Side-chain requirements of a minibinder for Thalassovita MutT

A threonine stands between a proline and an isoleucine in a surface loop of the mutator protein MutT from Thalassovita, offering a small, largely nonpolar ledge amid many charged residues. This site is the target of a helical minibinder of 82 residues. All structures and binding outcomes described here come from computational prediction, and none has been measured.

The target sequence, which may be one domain of the protein, is: MQLLDNGQAPMQAGWDQTDIAFKGANVILFVGDRLTVLLRDDKPTINWPNHWDLPGGLMEPGESPATCAIREVAEETAITLCRSDFTWARCFVREGELPTWFLAAHLQETRAAELSLGDEGQALERWPVDHFLRHPRAIPPFRDRLRIYLNDQNQQGG

The starting binder sequence is: MSDIDKRQKKILKAVEEIIKEAAKSKDVPPNTVSNLKDLYGAMKKQVKKKNDEYFNFKKVIFIALVKKSGLSFGAPFIFLAN

Predicted complex (target, then binder):
Amino acid sequence: MQLLDNGQAPMQAGWDQTDIAFKGANVILFVGDRLTVLLRDDKPTINWPNHWDLPGGLMEPGESPATCAIREVAEETAITLCRSDFTWARCFVREGELPTWFLAAHLQETRAAELSLGDEGQALERWPVDHFLRHPRAIPPFRDRLRIYLNDQNQQGG
Amino acid sequence: MSDIDKRQKKILKAVEEIIKEAAKSKDVPPNTVSNLKDLYGAMKKQVKKKNDEYFNFKKVIFIALVKKSGLSFGAPFIFLAN
């Protein structure tokens, strides 16, 4: 098993386990060298209205974090991922809440033609990652979690 | 539109109004408002899918109860709907 510089496995235990409690999953999805992002609807009844989001959502019965992520990405972007596409998975917990999982996948640029906005959201785009990190209407905790991913990748690769 | 569809939409509207009032209240924790919004989104998704098992409210309600409790017993309870 390949470990990060801090001794952590790239895939945190539980990432594909169906009997764990978790809230949902999001995917840091690169197609080519660009991050896939979604603009949330501008409605007062949703969390983070009119903010730039990463594909993901709430778990459904019987799902692991991985299968939740696969279903949500397919629903929101039309991209069908496999478990083997994920190269990083981490669980994030806030006090008093169930864990939220972030997974990462890197697809070839040729997959960009498959991207199609699902039934929800205002837009589906591919951005340089720095644009999301600096954007004033990107979901702030998702910027932080993306930074954690990028730091982990630098420690692995460099 | 069936009587069941009309009732489901009426319930969705009631949840929407609850969210609006909870968001205005200083006594309702922000996490509770956030969880209500997640619940509302899940309910809307199920209405659009036109599930025939009591609109699948059992699944959505169990998810909301797990989130509100902050504990990790939701997965077994979610499967009780079978």
């Amino acid at each position: 098993m390949q470990l990060l510089d801090n001794g952590q496995a790239p895939m945190q235990a539980g990432w594909d386990q169906t009997d764990i409690a978790f809230k949902g999953a999001n995917v840091i999805l690169f197609v080519g060298d660009r991050l896939t992002v979604l603009l949330r609807d501008d409605k007062p009844t949703i969390n983070w209205p009119n903010h730039w989001d990463l594909p993901g959502g709430l778990m459904e019965p019987g799902e692991s974090p991985a299968t939740c992520a696969i279903r949500e990405v397919a629903e929101e972007t039309a991209i069908t991922l496999c478990r083997s596409d994920f190269t990083w998975a981490r669980c994030f917990v806030r006090e008093g809440e169930l864990p939220t999982w972030f997974l990462a996948a890197h697809l070839q640029e040729t997959r960009a033609a498959e991207l199609s906005l699902g039934d929800e959201g205002q837009a589906l785009e591919r951005w340089p990652v720095d644009h999301f990190l600096r954007h004033p209407r990107a979901i702030p905790p998702f910027r932080d979690r993306l930074r954690i991913y990028l730091n982990d990748q630098n420690q692995q690769g460099g | 539109m069936s009587d069941i569809d009309k009732r489901q939409k009426k319930i969705l509207k009631a949840v929407e109004e609850i969210i609006k009032e909870a968001a205005k209240s200083k006594d309702v924790p922000p996490n509770t408002v956030s969880n209500l919004k997640d619940l509302y989104g899940a309910m809307k998704k199920q209405v659009k899918k036109k599930n025939d098992e009591y609109f699948n409210f059992k699944k959505v309600i169990f998810i909301a109860l797990v989130k509100k409790s902050g504990l990790s017993f939701g997965a077994p309870f979610i499967f009780l709907a079978n």

At the outset, the binder's second helix supplies most of the interface. Its S34, K37, D38 and Y40 meet the target loop running from P44 to N47, while its K45 and K49 reach the target's E72, E75 and E60. The first and third helices add peripheral contacts. Each variant is compared with the parent, meaning the best design up to that point.

The paired mutations K37A and Y40F are predicted to diminish binding. In the parent, K37 hydrogen-bonds to the backbone of target P44 and lies along T45, I46 and N47, while binder Y40 rests on target T45. The variant loses most of the lysine side chain and the tyrosine hydroxyl, and cannot be placed reliably. Neither loss can be blamed separately.

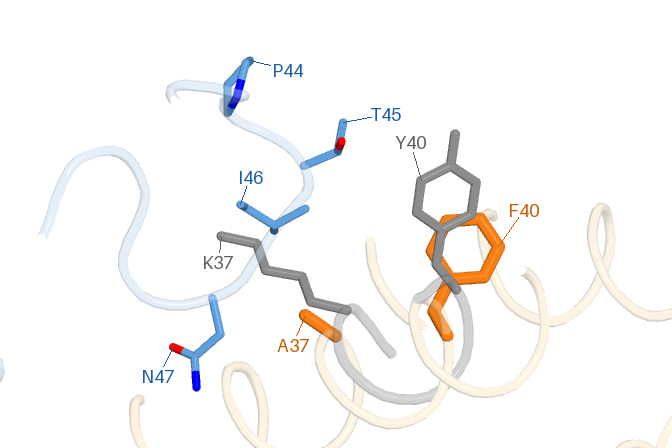
K37A and Y40F beside target P44, T45, I46 and N47, with old side chains in gray, new ones in orange and target residues in blue. Each close-up shows one of several predicted models, with close polar atoms joined by dashes; the description keeps to bonds found in a majority of the models.

F73P, in a binder loop, leaves predicted binding essentially unchanged. Neither residue touches the target consistently. The binder moves, and its V66 parts from target L98, apparently at little cost. The starting design remains the parent.

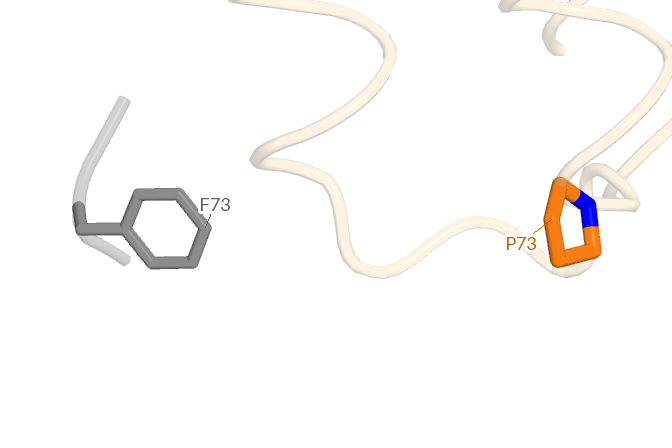
F73P, with the old binder laid onto the new pose and no target residue near enough to draw.

Y40L underperforms in silico. Binder Y40 in the second helix covers target T45, whereas the leucine variant has no dependable bound position. Leucine is also hydrophobic, so the result suggests that the breadth of the ring, or perhaps its hydroxyl, matters here.

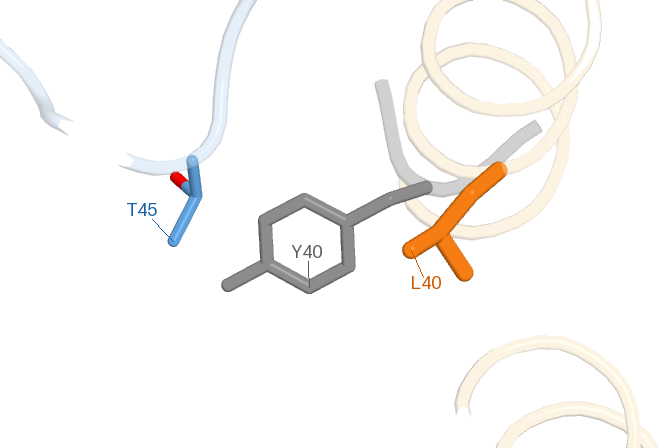
Y40L next to target T45.

The calculation is indifferent to V66F, in the third helix. Valine touches target L98, but phenylalanine finds no lasting partner, and as the binder resettles its K67 also leaves target K23. Both contacts appear dispensable, and the parent is kept.

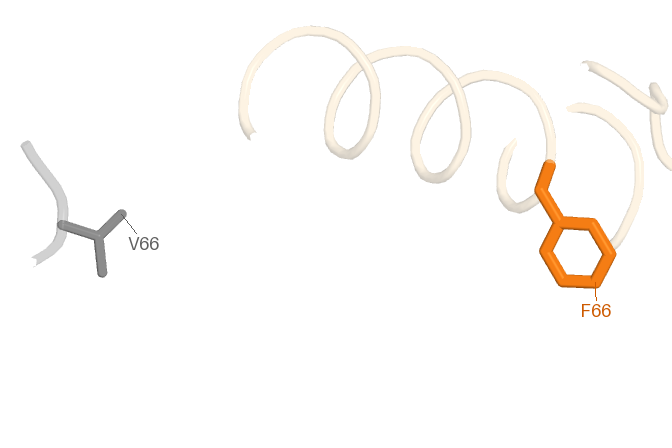
V66F, with the old binder superimposed on the new pose and no target residue within drawing range.

I78E, in the fourth helix, is favored by the calculation and becomes the parent. Neither side chain has a stable contact with the target. The binder does reposition, bringing its Y54 against target P61 and withdrawing its V66 and K67 from target L98 and K23. Any benefit seems indirect, and the contacts do not show how it arises.

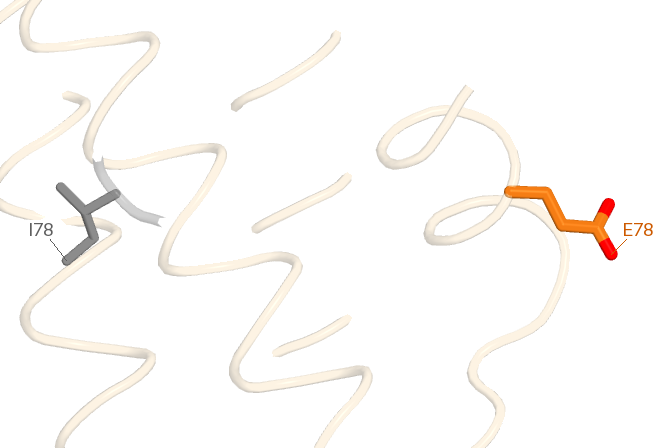
I78E, with the old binder overlaid on the new pose and no target residue close enough to show.

Together, D3E and N31E make no appreciable difference in silico and are set aside. Binder position 3, in the first helix, stays clear of the target with either acid. N31, in the second helix, only grazes target E97, and glutamate gives up even that contact.

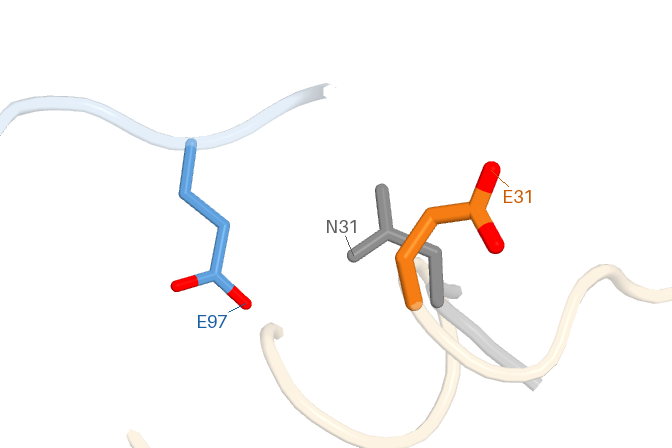
N31E near target E97.

K45I is predicted to diminish binding sharply. From the second helix, the parent's lysine forms salt bridges with target E72 and E75, despite the positive R71 nearby. Isoleucine is short, branched and uncharged, and the model can no longer dock the binder with confidence. This acidic patch probably needs a positive partner with a long reach.

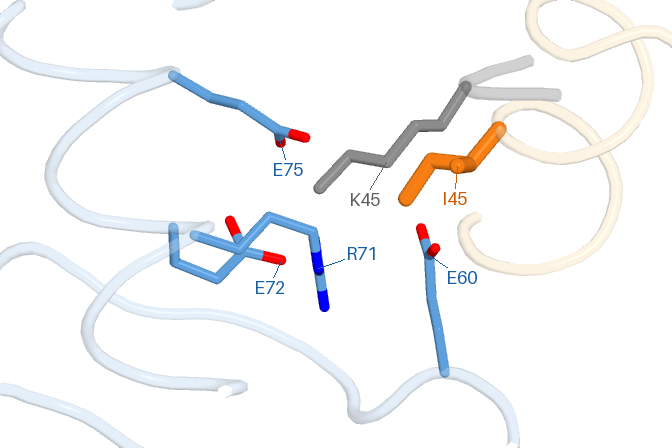
K45I among target E60, R71, E72 and E75.

The calculation strongly disfavors K37L. Binder K37 runs its methylene groups along target T45, I46 and N47 and donates a hydrogen bond to the backbone of P44. With leucine, no convincing complex emerges. Hydrophobicity alone is evidently insufficient, and lysine's slender shape, its polar tip or both may be needed to follow the loop.

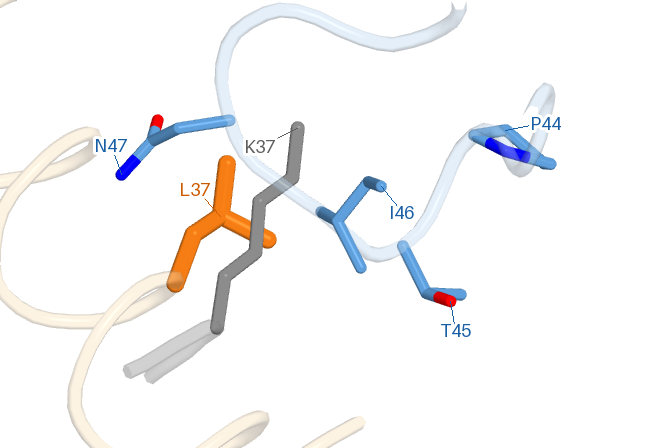
K37L against target P44, T45, I46 and N47.

K20L outperforms the parent in silico and is carried forward. In the binder's first helix, lysine merely brushes target P44 and T45, while leucine sits firmly against both. The proline ring and threonine methyl group offer a nonpolar surface, which a compact hydrocarbon side chain plausibly covers better than a flexible, charged one.

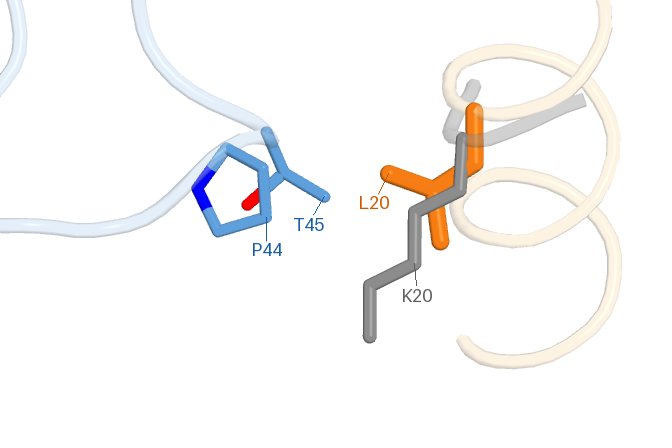
K20L beside target P44 and T45.

At the neighboring binder position, I19K underperforms by a wide margin. Isoleucine makes only glancing contact with target T45, yet the lysine variant lacks a trustworthy pose. So faint a contact hardly explains the result. Isoleucine may instead help hold the binder's helices together, a role poorly suited to a charged residue.

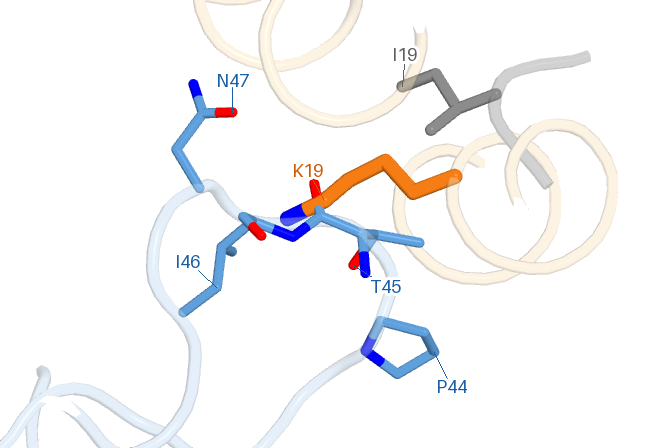
I19K, with the variant laid onto the earlier design's pose, near target P44, T45, I46 and N47.

Combining D38N and G41E in the second helix is predicted to boost binding, and both enter the parent. N38 keeps the aspartate's hydrogen bond to target N47 and its contact with L58, but loses the salt bridge to K23. Where glycine offered nothing, binder E41 pairs with target R40 and leans on I46. Binder Y40 also gains contact with target I46, and binder Y54 with target E60. This comparison alone cannot divide the credit.

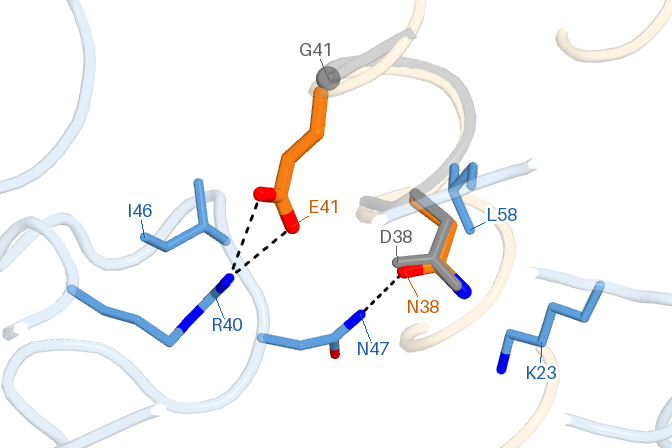
D38N and G41E with target K23, R40, I46, N47 and L58.

E41Y is heavily disfavored by the calculation. Glutamate's salt bridge to target R40 and its contact with I46 both disappear, and tyrosine only skims target E120. A bulky, neutral ring seems unable to replace an acid facing this arginine.

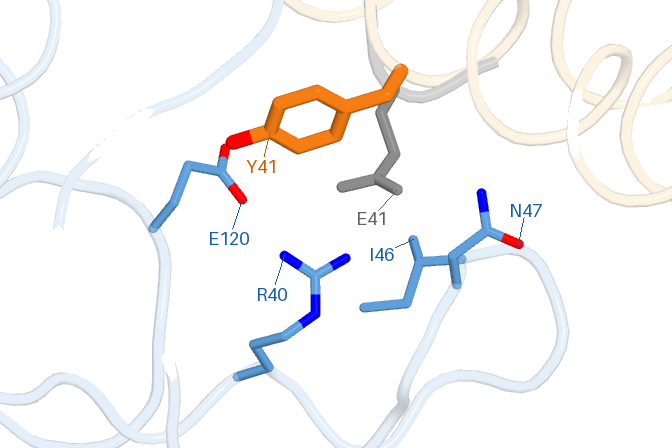
E41Y amid target R40, I46, N47 and E120.

The reversion E41G, with binder N38 retained, is predicted to diminish binding. Glycine reaches neither R40 nor I46 of the target. Binder Y40 also loses target I46, and binder K48 slips off target D119. This variant isolates a contribution from E41, probably through charge pairing and packing, and perhaps because glutamate suits a helix better than glycine. The value of D38N alone stays unresolved.

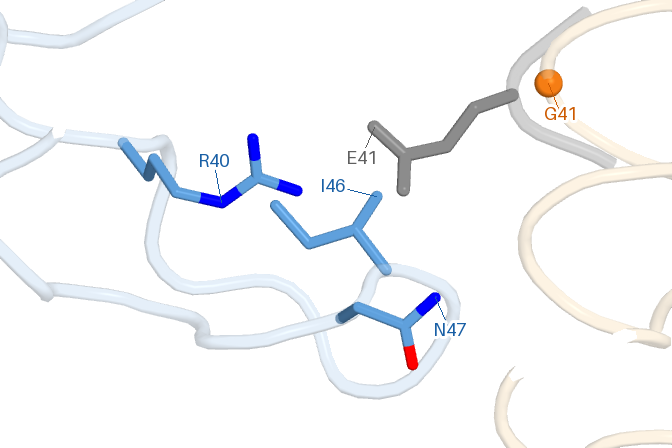
E41G facing target R40, I46 and N47.

Y40Q falls far short of the parent in silico. Tyrosine now spans target T45 and I46, and glutamine trades that coverage for a hydrogen bond to the T45 backbone. Taken with the leucine result, this implies that the loop is better served by a broad aromatic face than by a smaller side chain, polar or not.

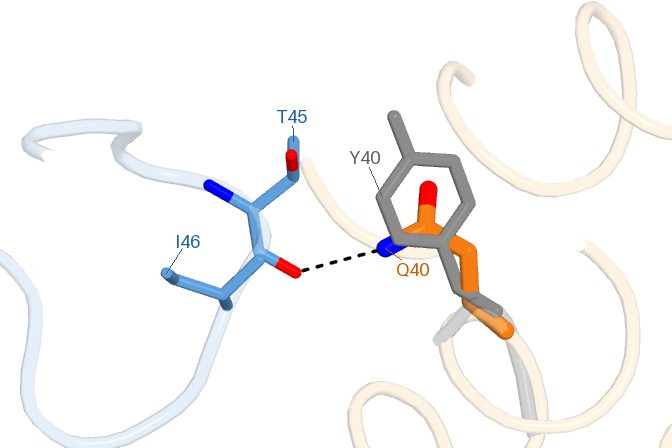
Y40Q alongside target T45 and I46.

Y54Q, in the third helix, has no clear effect on predicted binding and is not retained. Tyrosine's contacts with target E60 and P61 vanish, and glutamine makes no lasting ones. Elsewhere, binder I19 settles against target T45, while binder K45 loses its salt bridge to target E75. Either these changes offset one another or this tyrosine contributes little.

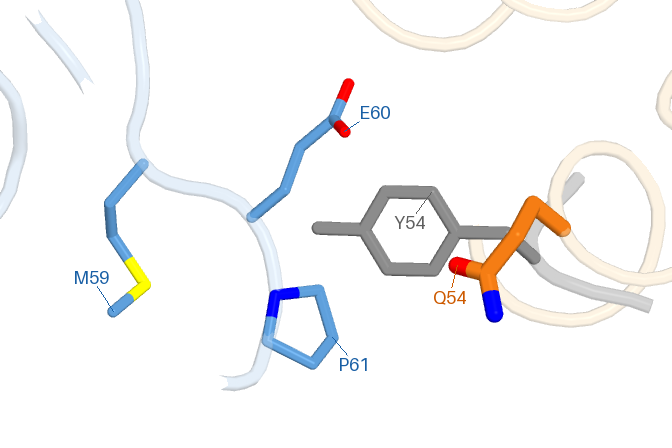
Y54Q near target M59, E60 and P61.

K58F, also in the third helix, is predicted to boost binding and joins the parent. The lysine has no persistent partner, whereas phenylalanine lies against target L58 and E60. Binder F57 now meets target P61 as well, and binder N35 hydrogen-bonds to target K23. The ring probably shields the leucine and the hydrocarbon part of the glutamate, extending the nonpolar interface beyond the threonine loop.

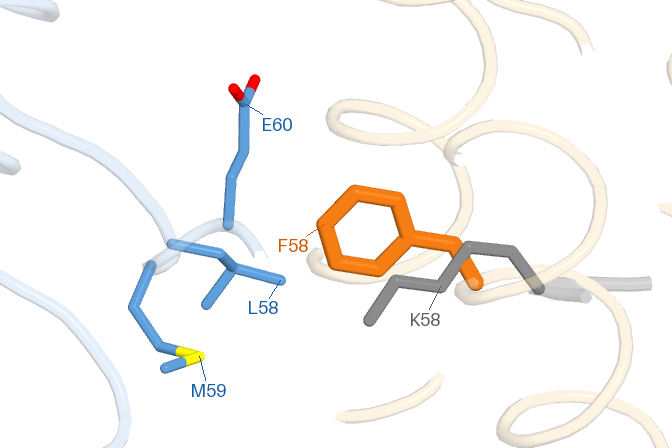
K58F with target L58, M59 and E60.

The calculation rates K48R about level with the parent, so lysine stays. In the second helix, either residue touches target D119 and forms a salt bridge with E120. Arginine lies more closely along E120 but lacks lysine's hydrogen bond to the D119 backbone, and binder E41 ends up near the like charge of target E120. The shared positive charge may explain the tie.

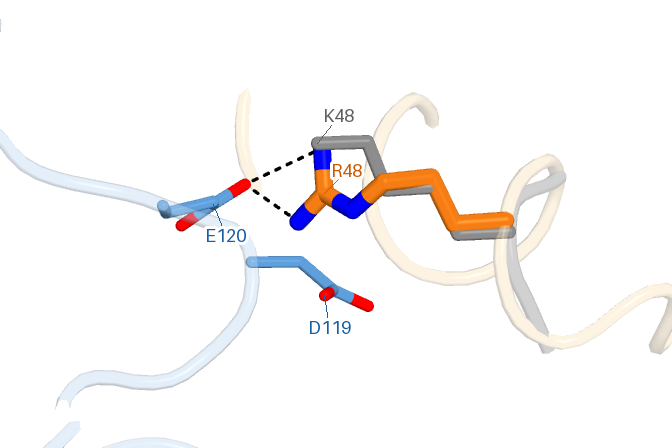
K48R next to target D119 and E120.

L39I with Y40Q is predicted to diminish binding severely. Binder position 39 only grazes target L58 with either side chain. Q40 scarcely reaches target T45 and no longer covers I46, while binder E16 loses target T45 and binder L20 loses both P44 and T45. Because Y40Q alone was very damaging in an earlier parent, it is the likely cause, although the share of L39I is unknown.

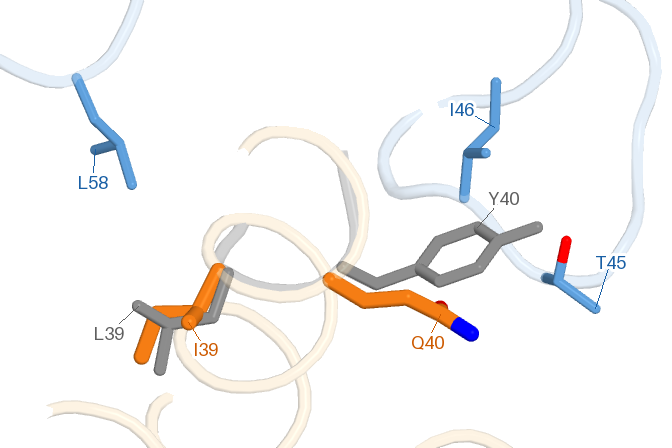
Y40Q and L39I with target T45, I46 and L58.

The best design overall carries K20L, D38N, G41E, K58F and I78E. It far outperforms the starting binder in silico, and its interface is predicted with confidence.

Its sequence is: MSDIDKRQKKILKAVEEIILEAAKSKDVPPNTVSNLKNLYEAMKKQVKKKNDEYFNFFKVIFIALVKKSGLSFGAPFEFLAN

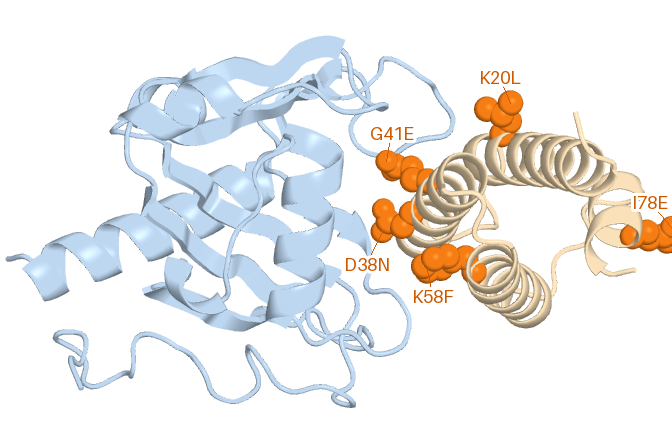
The whole final complex, with the target in pale blue, the binder in pale orange and side chains that differ from the start as orange spheres.

The predictions favor a binder that encloses the target's P44 to N47 loop with side chains of particular shapes. Binder position 20 suits a leucine against target P44 and T45, position 37 a long lysine along T45, I46 and N47, and position 40 a tyrosine over T45 and I46. Binder S34 and N38 supply hydrogen bonds to target N47, though their individual worth is untested. A second nonpolar contact, from phenylalanine at binder position 58 onto target L58 and E60, is also favored.

Around this core, the calculations favor complementary charges. Binder position 41 wants an acid facing target R40, and position 45 a lysine for the acidic helix, where it finally pairs with target E72 and E76. Binder position 48 accepts lysine or arginine opposite target E120, and binder K49 bridges target E60 and E75. Away from the interface, glutamate at binder position 78 is preferred for reasons that remain unclear, while the substitutions tried at 3, 31, 54, 66 and 73 are tolerated. The changes to avoid in the binder, according to the predictions, are leucine at 37, leucine or glutamine at 40, tyrosine or glycine at 41, isoleucine at 45, and lysine in place of the isoleucine at 19.